# Editing a nanobody against YcgE

The target was the HTH-type transcriptional repressor YcgE from Yersiniaceae.

Target sequence: MATYSISEVAQLCGINPVTLRAWQRRYGLLKPQRTEGGHRQFNDDDIVRIRSILRWIERGVPVSQIKPLLDGGTVPDESTNWVTLQQQLLALIQTPAPHKLRSRIFELGREYPPQAFIDYVLRPLRSQLKHDHQLLHMLSSLLDGVIIEYATFCMLGARKKPGENVLLLGWGNTDPTELWMAAIVLAKNNMHIDILPGSLASPQLAMFKAERYFICTDGVLNTAKRRQLAAWDDAGLNITFIDNHSLLTHTAEHRHE

Starting nanobody, numbered sequentially along the chain: QVQLVESGGGLVQAGGSLRLSCAASGYTDSILSVGWFRQAPGKEREGVAAMLLLFELPLYADSVKGRFTISRDKGKNTVYLQMDSLKPEDTATYYCAAASKTRGGRTEQHWGQGTQVTVSS

Here is the predicted structure of the unmutated complex.
Amino acid sequence: MATYSISEVAQLCGINPVTLRAWQRRYGLLKPQRTEGGHRQFNDDDIVRIRSILRWIERGVPVSQIKPLLDGGTVPDESTNWVTLQQQLLALIQTPAPHKLRSRIFELGREYPPQAFIDYVLRPLRSQLKHDHQLLHMLSSLLDGVIIEYATFCMLGARKKPGENVLLLGWGNTDPTELWMAAIVLAKNNMHIDILPGSLASPQLAMFKAERYFICTDGVLNTAKRRQLAAWDDAGLNITFIDNHSLLTHTAEHRHE
Amino acid sequence: QVQLVESGGGLVQAGGSLRLSCAASGYTDSILSVGWFRQAPGKEREGVAAMLLLFELPLYADSVKGRFTISRDKGKNTVYLQMDSLKPEDTATYYCAAASKTRGGRTEQHWGQGTQVTVSS
């Protein structure tokens, strides 16, 4: 029977060891064996269990409700824990309680896979707060400030380890906070990110000499942008286009638009 | 398309009450929030109240707290602004605006035509 360390499991399943520890300690989702030295030792059954947990999260089931599902139970038809988490954050935003908001976002960032946290908590909450009304704009600005703080924390942490050098930028009229949220995901994937958060019409990418370029677009494709794409292709730059839902699944679609 | 129609404005004496309605039609399931704005002649438009529809969370400017109440009738796709203890300073054209989510994750703002509120002393 093969056995794995927590670091090997994290690599195999595409999750952070901190998240695995939180699942065990806080939610009781895992019961790995221990070596005589006290280190966690996972087997193939544990890997299957971890992958099942990830599938439930992808389907919108809150981490707190997954244990009964693994034990053969049922989840209420309404998947409301994401909305409950959004409501908890919103209460801290509107109080306002910036210190508590920061602590809660950092805590959730440890407990959830990064893409799930962004897609099911942060982005939907940001969407709710987007309005030209000045009261909502103020609350949205507070949330964005804390998201940026968490993103920079993740980026600094990634630089303490070996990693790939990456340029992350917005091309055209883009939402800067979407770039900072993408930075969270890239940092958790061991990338050393330089970010250009402003809207750029004609970025000169080759001067940065990055190993990879992640580009968020505004969805507008004009003659000037088509020329820029051709120049980047001719230069052989390693480019991945991103949108609001996934970093990698839309690369082919963006190249054809 | 989202369309908004305001109603319920009129003339009222100071201390009186009015209830404004903002009826939404079209792609109403895409609406995330509704805000009430007002604009007096020669002044900039200002937001006075807003509601996050999913959470039914009301927000108020300090100038109207305790006097104005925003509420929703989900069945009629209508948001209301109950205005009590009205002052002459509340005289303005009142607009509702909705923010809606479009395909591609963007947000669009939709405005009604406005309804006049006049508070006499």
């Amino acid at each position: 029977m093969a056995t794995y360390s927590i670091s090997e499991v994290a690599q195999l399943c595409g999750i952070n060891p901190v998240t695995l520890r939180a699942w065990q300690r806080r939610y009781g989702l895992l019961k790995p064996q221990r070596t005589e030295g006290g280190h966690r030792q996972f087997n193939d059954d544990d890997i299957v269990r971890i992958r099942s947990i990830l599938r439930w999260i992808e389907r919108g089931v809150p981490v707190s409700q997954i244990k009964p599902l693994l034990d053969g139970g049922t989840v209420p038809d309404e998947s409301t824990n994401w909305v409950t988490l959004q409501q908890q954050l919103l209460a801290l935003i509107q109080t306002p309680a910036p210190h508590k908001l920061r602590s809660r976002i950092f805590e959730l960032g440890r407990e959830y896979p990064p893409q799930a946290f962004i897609d099911y908590v942060l982005r939907p909450l940001r969407s709710q707060l987007k309005h030209d009304h000045q009261l909502l704009h103020m609350l949205s600005s507070l949330l964005d400030g804390v998201i940026i703080e968490y993103a920079t924390f993740c980026m600094l942490g990634a630089r303490k380890k070996p990693g790939e050098n990456v340029l992350l930028l917005g091309w055209g009229n883009t939402d800067p906070t979407e770039l900072w949220m993408a930075a969270i995901v890239l940092a958790k994937n061991n990338m050393h990110i330089d970010i250009l958060p402003g809207s750029l019409a004609s970025p000169q990418l080759a001067m940065f000499k990055a190993e990879r370029y992640f580009i968020c677009t505004d969805g507008v494709l004009n003659t000037a942008k088509r020329r820029q794409l051709a120049a980047w292709d001719d230069a052989g730059l390693n480019i991945t286009f991103i949108d609001n839902h996934s970093l990698l699944t839309h690369t082919a679609e963006h190249r054809h638009e | 398309q989202v369309q908004l129609v305001e109603s319920g404005g009129g003339l009222v004496q100071a201390g009186g009450s009015l209830r404004l309605s903002c009826a939404a039609s079209g792609y109403t399931d895409s609406i995330l929030s509704v805000g009430w704005f007002r604009q007096a002649p020669g002044k900039e438009r200002e937001g006075v109240a807003a509601m996050l529809l999913l959470f039914e969370l009301p927000l108020y400017a300090d100038s109207v707290k305790g006097r104005f109440t925003i509420s929703r009738d989900k069945g009629k796709n209508t948001v209301y602004l109950q205005m009590d203890s009205l002052k002459p300073e509340d005289t303005a054209t009142y607009y509702c605006a909705a923010a809606s989510k479009t395909r591609g994750g963007r947000t669009e703002q939709h405005w009604g035509q406005g309804t006049q509120v006049t508070v006499s002393s």

Nothing here was measured, and every structure and outcome is a computed prediction.

## Mutant 1: S33→L

Binder S33, in CDR1, lightly brushed target Q128, K130, H131 and L136. Under S33→L, the predicted interface became far weaker. No reliable pose emerged, perhaps because leucine was too bulky to sit against this target loop. The starting sequence remained the working design.

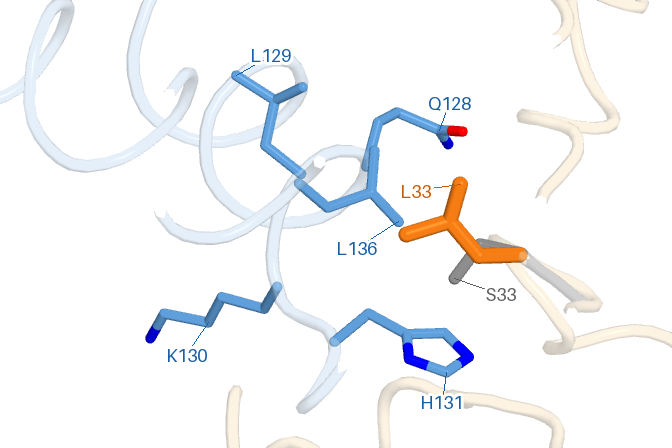
S33→L laid onto the earlier pose near target Q128, K130, H131 and L136, with the old side chain gray, the new one orange and target residues blue. The close-ups each come from a single predicted structure, whose polar contacts are dashed; the discussion ignores those that don't recur across predictions.

## Mutant 2: K101→S

Binder K101, in CDR3, only grazed target S127. Applied to the working design, K101→S strongly disfavored predicted binding. The complex could not be modeled with confidence, which so faint an original contact did not explain. The edit was dropped.

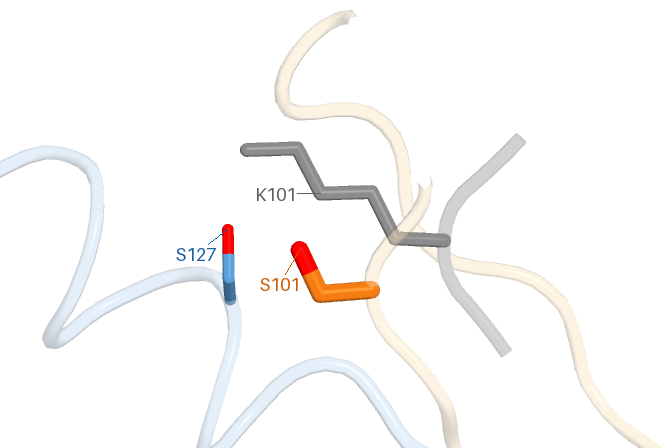
K101→S beside target S127.

## Mutant 3: K101→E

The same lysine, at the edge of target S127, next had its charge reversed. K101→E appeared to enhance modeled binding and joined the working design. Glutamate still only grazed S127, so the contacts offered no explanation. Since serine had fared badly, merely losing the positive charge was not enough, and the acidic group itself may have mattered.

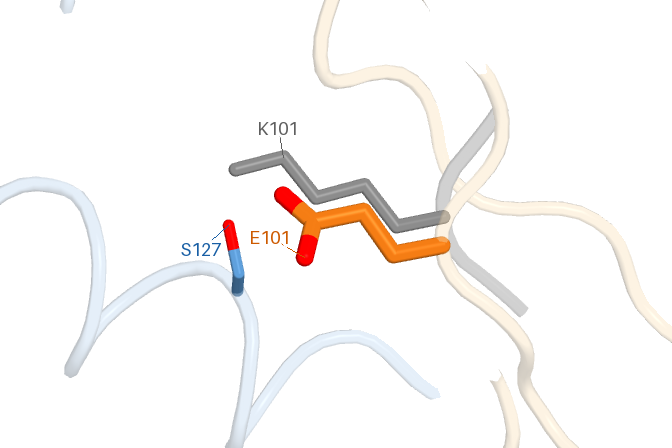
K101→E beside target S127.

## Mutant 4: L54→K

Binder L54, in CDR2, rested against target Q128. With L54→K, the target was predicted to find the nanobody a tighter partner, and the edit was kept. Lysine preserved the Q128 contact and added a hydrogen bond to target Q86. A long side chain with a polar tip probably suited these glutamines better than leucine did.

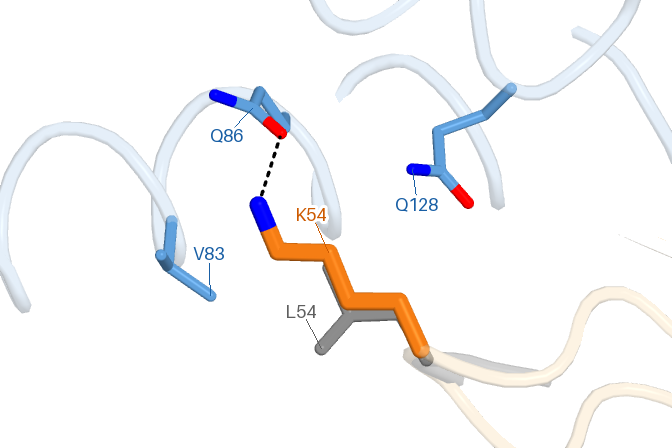
L54→K among target V83, Q86 and Q128.

## Mutant 5: A99→S

Binder A99, in CDR3, lay against target H131. A99→S kept predicted affinity about the same. Serine held that contact and hydrogen-bonded to the backbone of target K130, while the backbone of binder G35 bonded to H131 and binder F37 met target D132. The new bonds may only have repaid the cost of taking polar groups out of water. The working design was unchanged.

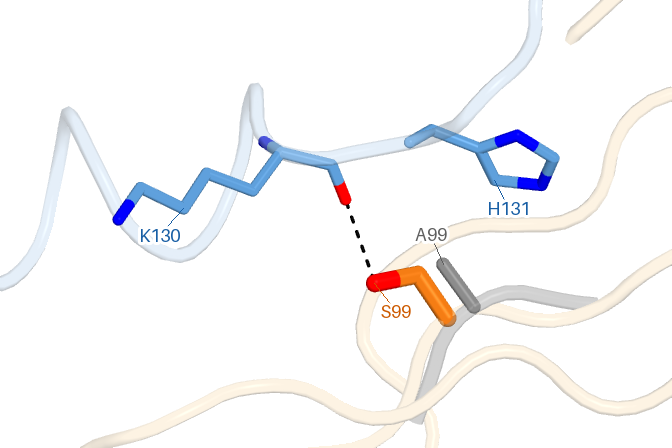
A99→S beside target K130 and H131.

## Mutant 6: D29→S

Binder D29, in CDR1, had no lasting contact with the target. Under D29→S, the modeled interface became neither stronger nor weaker. Serine made no steady contact either, so this position probably lay outside the binding surface. The edit was not kept.

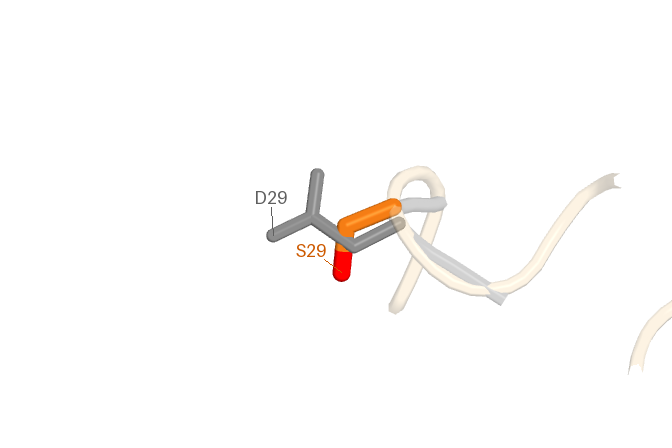
D29→S, with no target residue close enough to draw.

## Mutant 7: V34→P

Binder V34, in CDR1, just reached target H131. V34→P heavily disfavored predicted binding and was discarded. Proline lost that touch and its surroundings rearranged. Binder S33 gained hydrogen bonds to target Q128 and H131, and binder K54 gained one to Q128. However, the backbone bonds from binder V48 to target H133 and binder A97 to H131 disappeared, as did binder L59's packing on target L139. Proline's rigid ring and missing amide hydrogen may have distorted the strand facing the target loop.

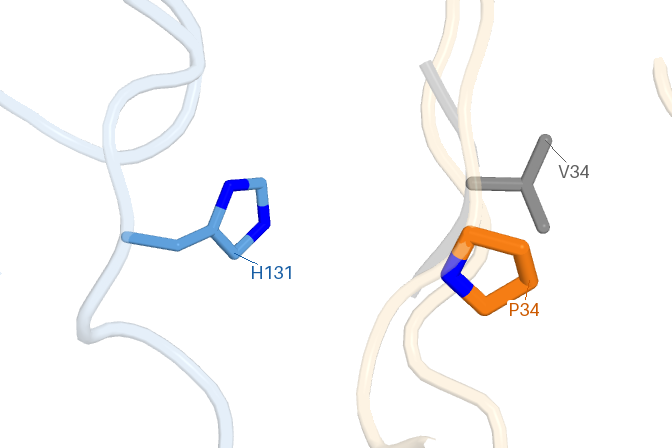
V34→P near target H131.

## Mutant 8: A50→H

Binder A50, in CDR2, nestled against target H133 and L136. Modeling A50→H suggested severely impaired binding, and the edit was set aside. No dependable pose was found, likely because an imidazole ring could not fit where a methyl group had sat.

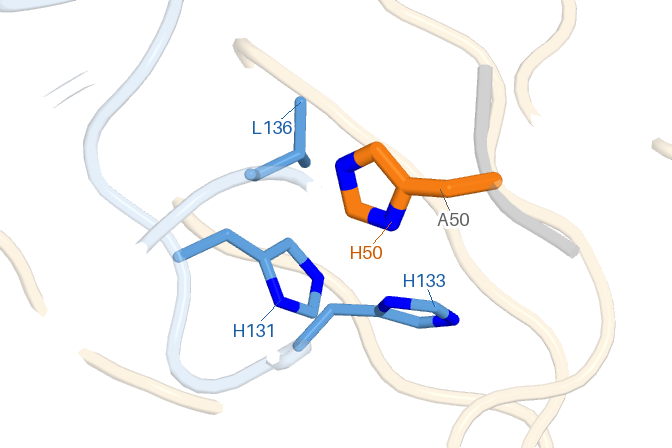
A50→H laid onto the earlier pose near target H131, H133 and L136.

## Mutant 9: S33→H/A98→S/Q109→K

Binder S33 skimmed target Q128, K130, H131 and L136, and binder A98 in CDR3 grazed H131. Binder Q109, also in CDR3, packed against target H131 and D132, hydrogen-bonding to the former and to the latter's backbone. With S33→H/A98→S/Q109→K, the nanobody was predicted to be a much looser partner. It had no convincing pose, and none of the edits was kept. Crowding at position 33 would fit the leucine result, but no single edit could be blamed.

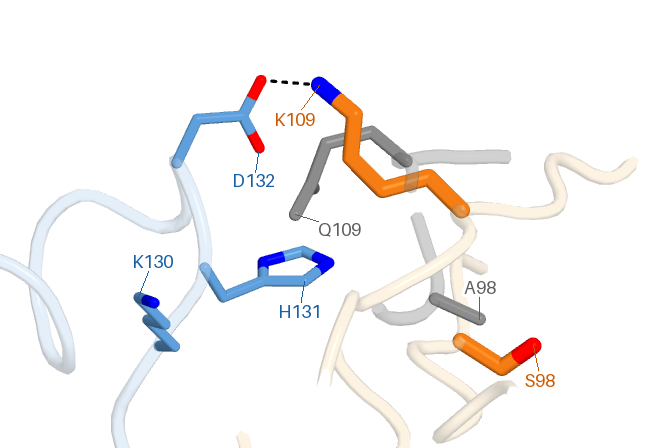
Q109→K and A98→S near target K130, H131 and D132.

## Mutant 10: Q109→I

This time only binder Q109 changed, the residue that packed on and hydrogen-bonded to target H131 and D132. Q109→I left predicted affinity essentially unchanged. Isoleucine retained the packing without the hydrogen bonds. Elsewhere, binder E101 gained a bond to target S127, and binder V48 lost its backbone bond to target H133. Covering this loop may therefore have mattered more than bonding to it from position 109. The working design retained glutamine.

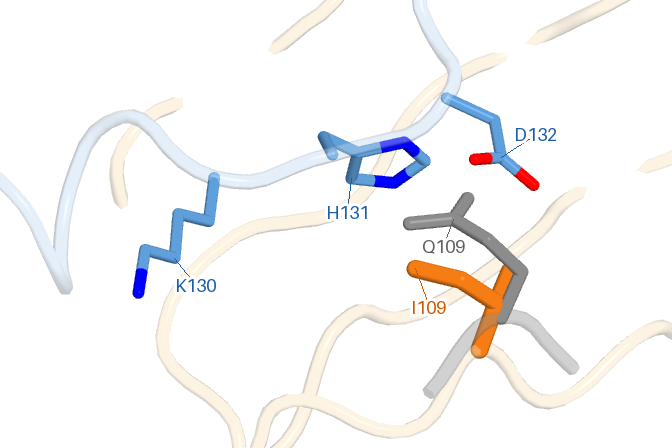
Q109→I beside target K130, H131 and D132.

## Mutant 11: P58→A/A99→S/T102→I

Binder P58 in CDR2 and T102 in CDR3 had no steady target contacts, while binder A99 lay against target H131. Under P58→A/A99→S/T102→I, the predicted interface became stronger, and all three edits entered the working design.

Binder S99 again bonded to the target K130 backbone, accompanied by the binder G35 and F37 contacts seen before. Binder R106 now packed on target D218, while binder K54 lost its bond to target Q86. Neither A58 nor I102 engaged the target. Because A99→S alone had been neutral, the gain presumably needed at least one of the other edits, perhaps acting through loop shape.

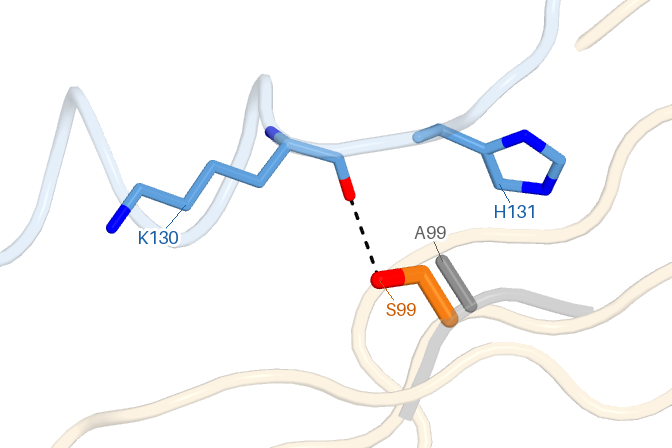
A99→S beside target K130 and H131.

## Mutant 12: A50→K

Binder A50 still sat against target H133 and L136. Applied to the new working design, A50→K sharply disfavored predicted binding and was rejected. Like histidine, lysine gave no trustworthy pose. That both a ring and a flexible chain fared so poorly pointed to a shortage of space.

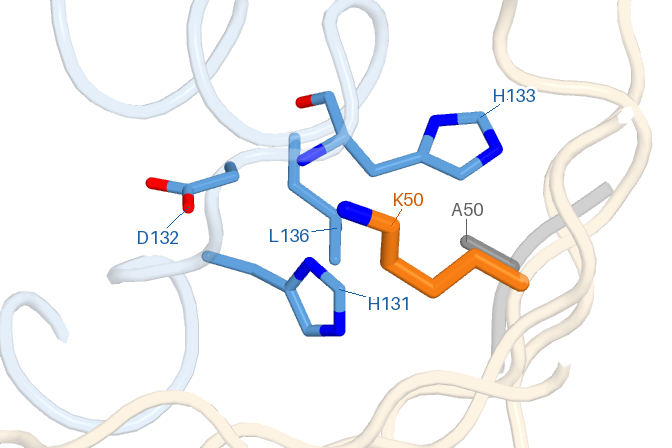
A50→K laid onto the earlier pose near target H131, D132, H133 and L136.

## Mutant 13: K54→L/L57→K/R106→G

In CDR2, binder K54 packed on target V83 and Q128, and binder L57 on target L90 and Q94. In CDR3, binder R106 lay against target D218 and bonded to its backbone. Together, K54→L/L57→K/R106→G appeared to impair modeled binding, so they were not adopted.

L54 kept only the Q128 contact, K57 retained leucine's partners, and G106 lost hold of the target, although binder F55 gained packing on target Q86. Undoing the earlier gain at position 54 plausibly contributed, but these effects could not be separated.

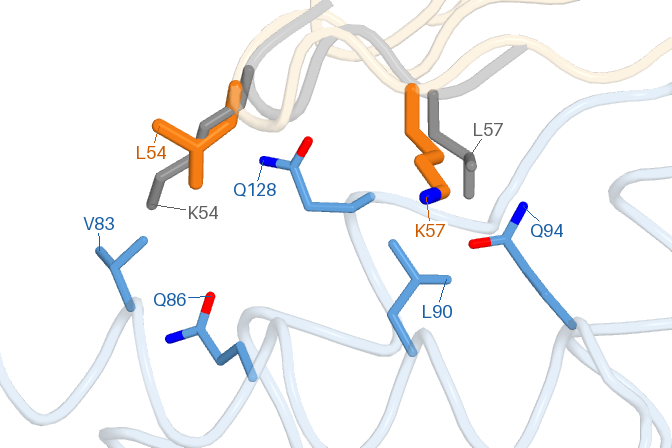
K54→L and L57→K among target V83, Q86, L90, Q94 and Q128.

## Mutant 14: L32→M

Binder L32, in CDR1, leaned on target S127 and Q128. With L32→M, the target was predicted to find a looser partner, so leucine stayed. Methionine touched the same residues, and binder K54, F55 and E101 even gained contacts with target Q86, V83 and S127, respectively. The contacts did not explain the decline, though the more flexible methionine may have cost more to hold in place.

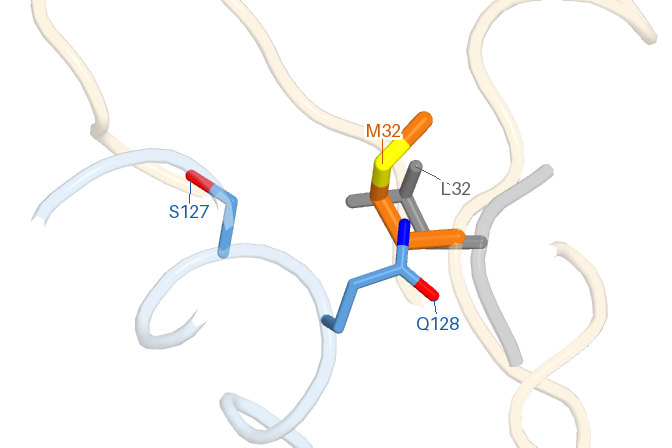
L32→M against target S127 and Q128.

## Mutant 15: R106→Q

Binder R106 packed on target D218 and hydrogen-bonded to its backbone. R106→Q held predicted affinity roughly level. Glutamine made no steady target contact, suggesting that the outlying link to D218 contributed little. Its loss was thus an unlikely sole cause of the decline in mutant 13. The working design kept arginine.

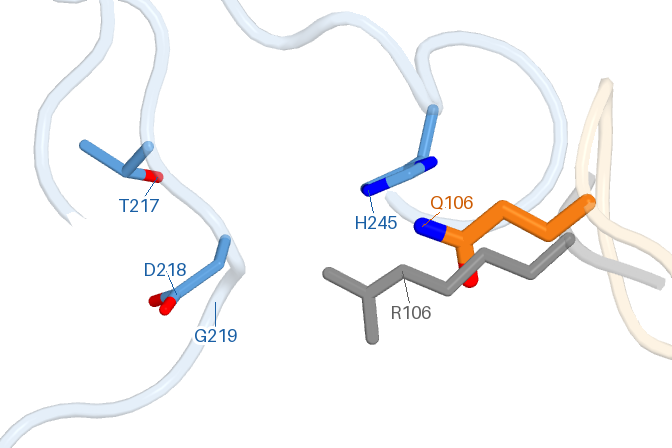
R106→Q near target T217, D218, G219 and H245.

## Mutant 16: L52→E

Binder L52, in CDR2, sat on a hydrophobic patch formed by target L90, L129 and L136. Under L52→E, the modeled interface was about as strong as before, and the edit was not carried forward.

Glutamate kept L90 but traded the other leucines for packing and a hydrogen bond with target Q128. Binder L32 also bonded to Q128, binder K54 bonded to target Q86, and binder F55 shifted from Q128 to target V83. Binder F37 lost target D132, and binder R106 lost its bond to target D218. New polar contacts may have offset the lost hydrophobic packing.

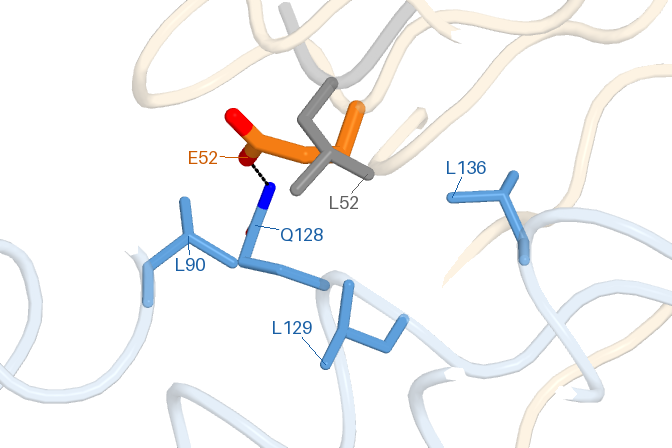
L52→E among target L90, Q128, L129 and L136.

## What the predictions favor for this target

The best design overall was mutant 11, carrying L54→K/P58→A/A99→S/K101→E/T102→I. It had a confidently modeled interface and was predicted to bind far better than the starting nanobody.

Final sequence: QVQLVESGGGLVQAGGSLRLSCAASGYTDSILSVGWFRQAPGKEREGVAAMLLKFELALYADSVKGRFTISRDKGKNTVYLQMDSLKPEDTATYYCAASSEIRGGRTEQHWGQGTQVTVSS

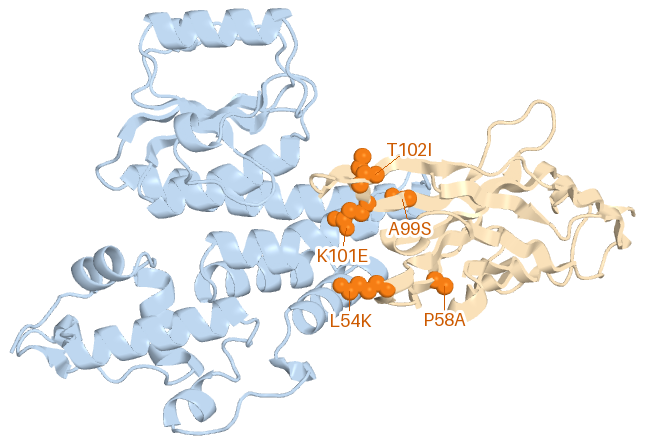
The final complex, with the target pale blue, the binder pale orange and side chains that differ from the start shown as orange spheres.

The modeled interface centered on target K130 through Q134. Binder G35, W36, G47, V48, A49 and A97 held this stretch through backbone hydrogen bonds, with F37, S99, T107 and Q109 packed around it. Alongside, binder L52, F55, L57 and L59 covered target L90, L129, L135, L136 and L139.

The predictions favored small side chains next to the central loop, namely serine at binder position 33 and alanine at 50. Toward the rim, they preferred leucine over methionine at 32, lysine over leucine at 54, and glutamate over lysine or serine at 101. A58, S99 and I102 were supported only as a set. Binder positions 29, 52, 106 and 109 each tolerated the one substitution tested alone.

The main things to avoid were bulk at binder positions 33 and 50, proline at 34 and serine at 101. Extra hydrogen bonds did not by themselves guarantee better predicted binding.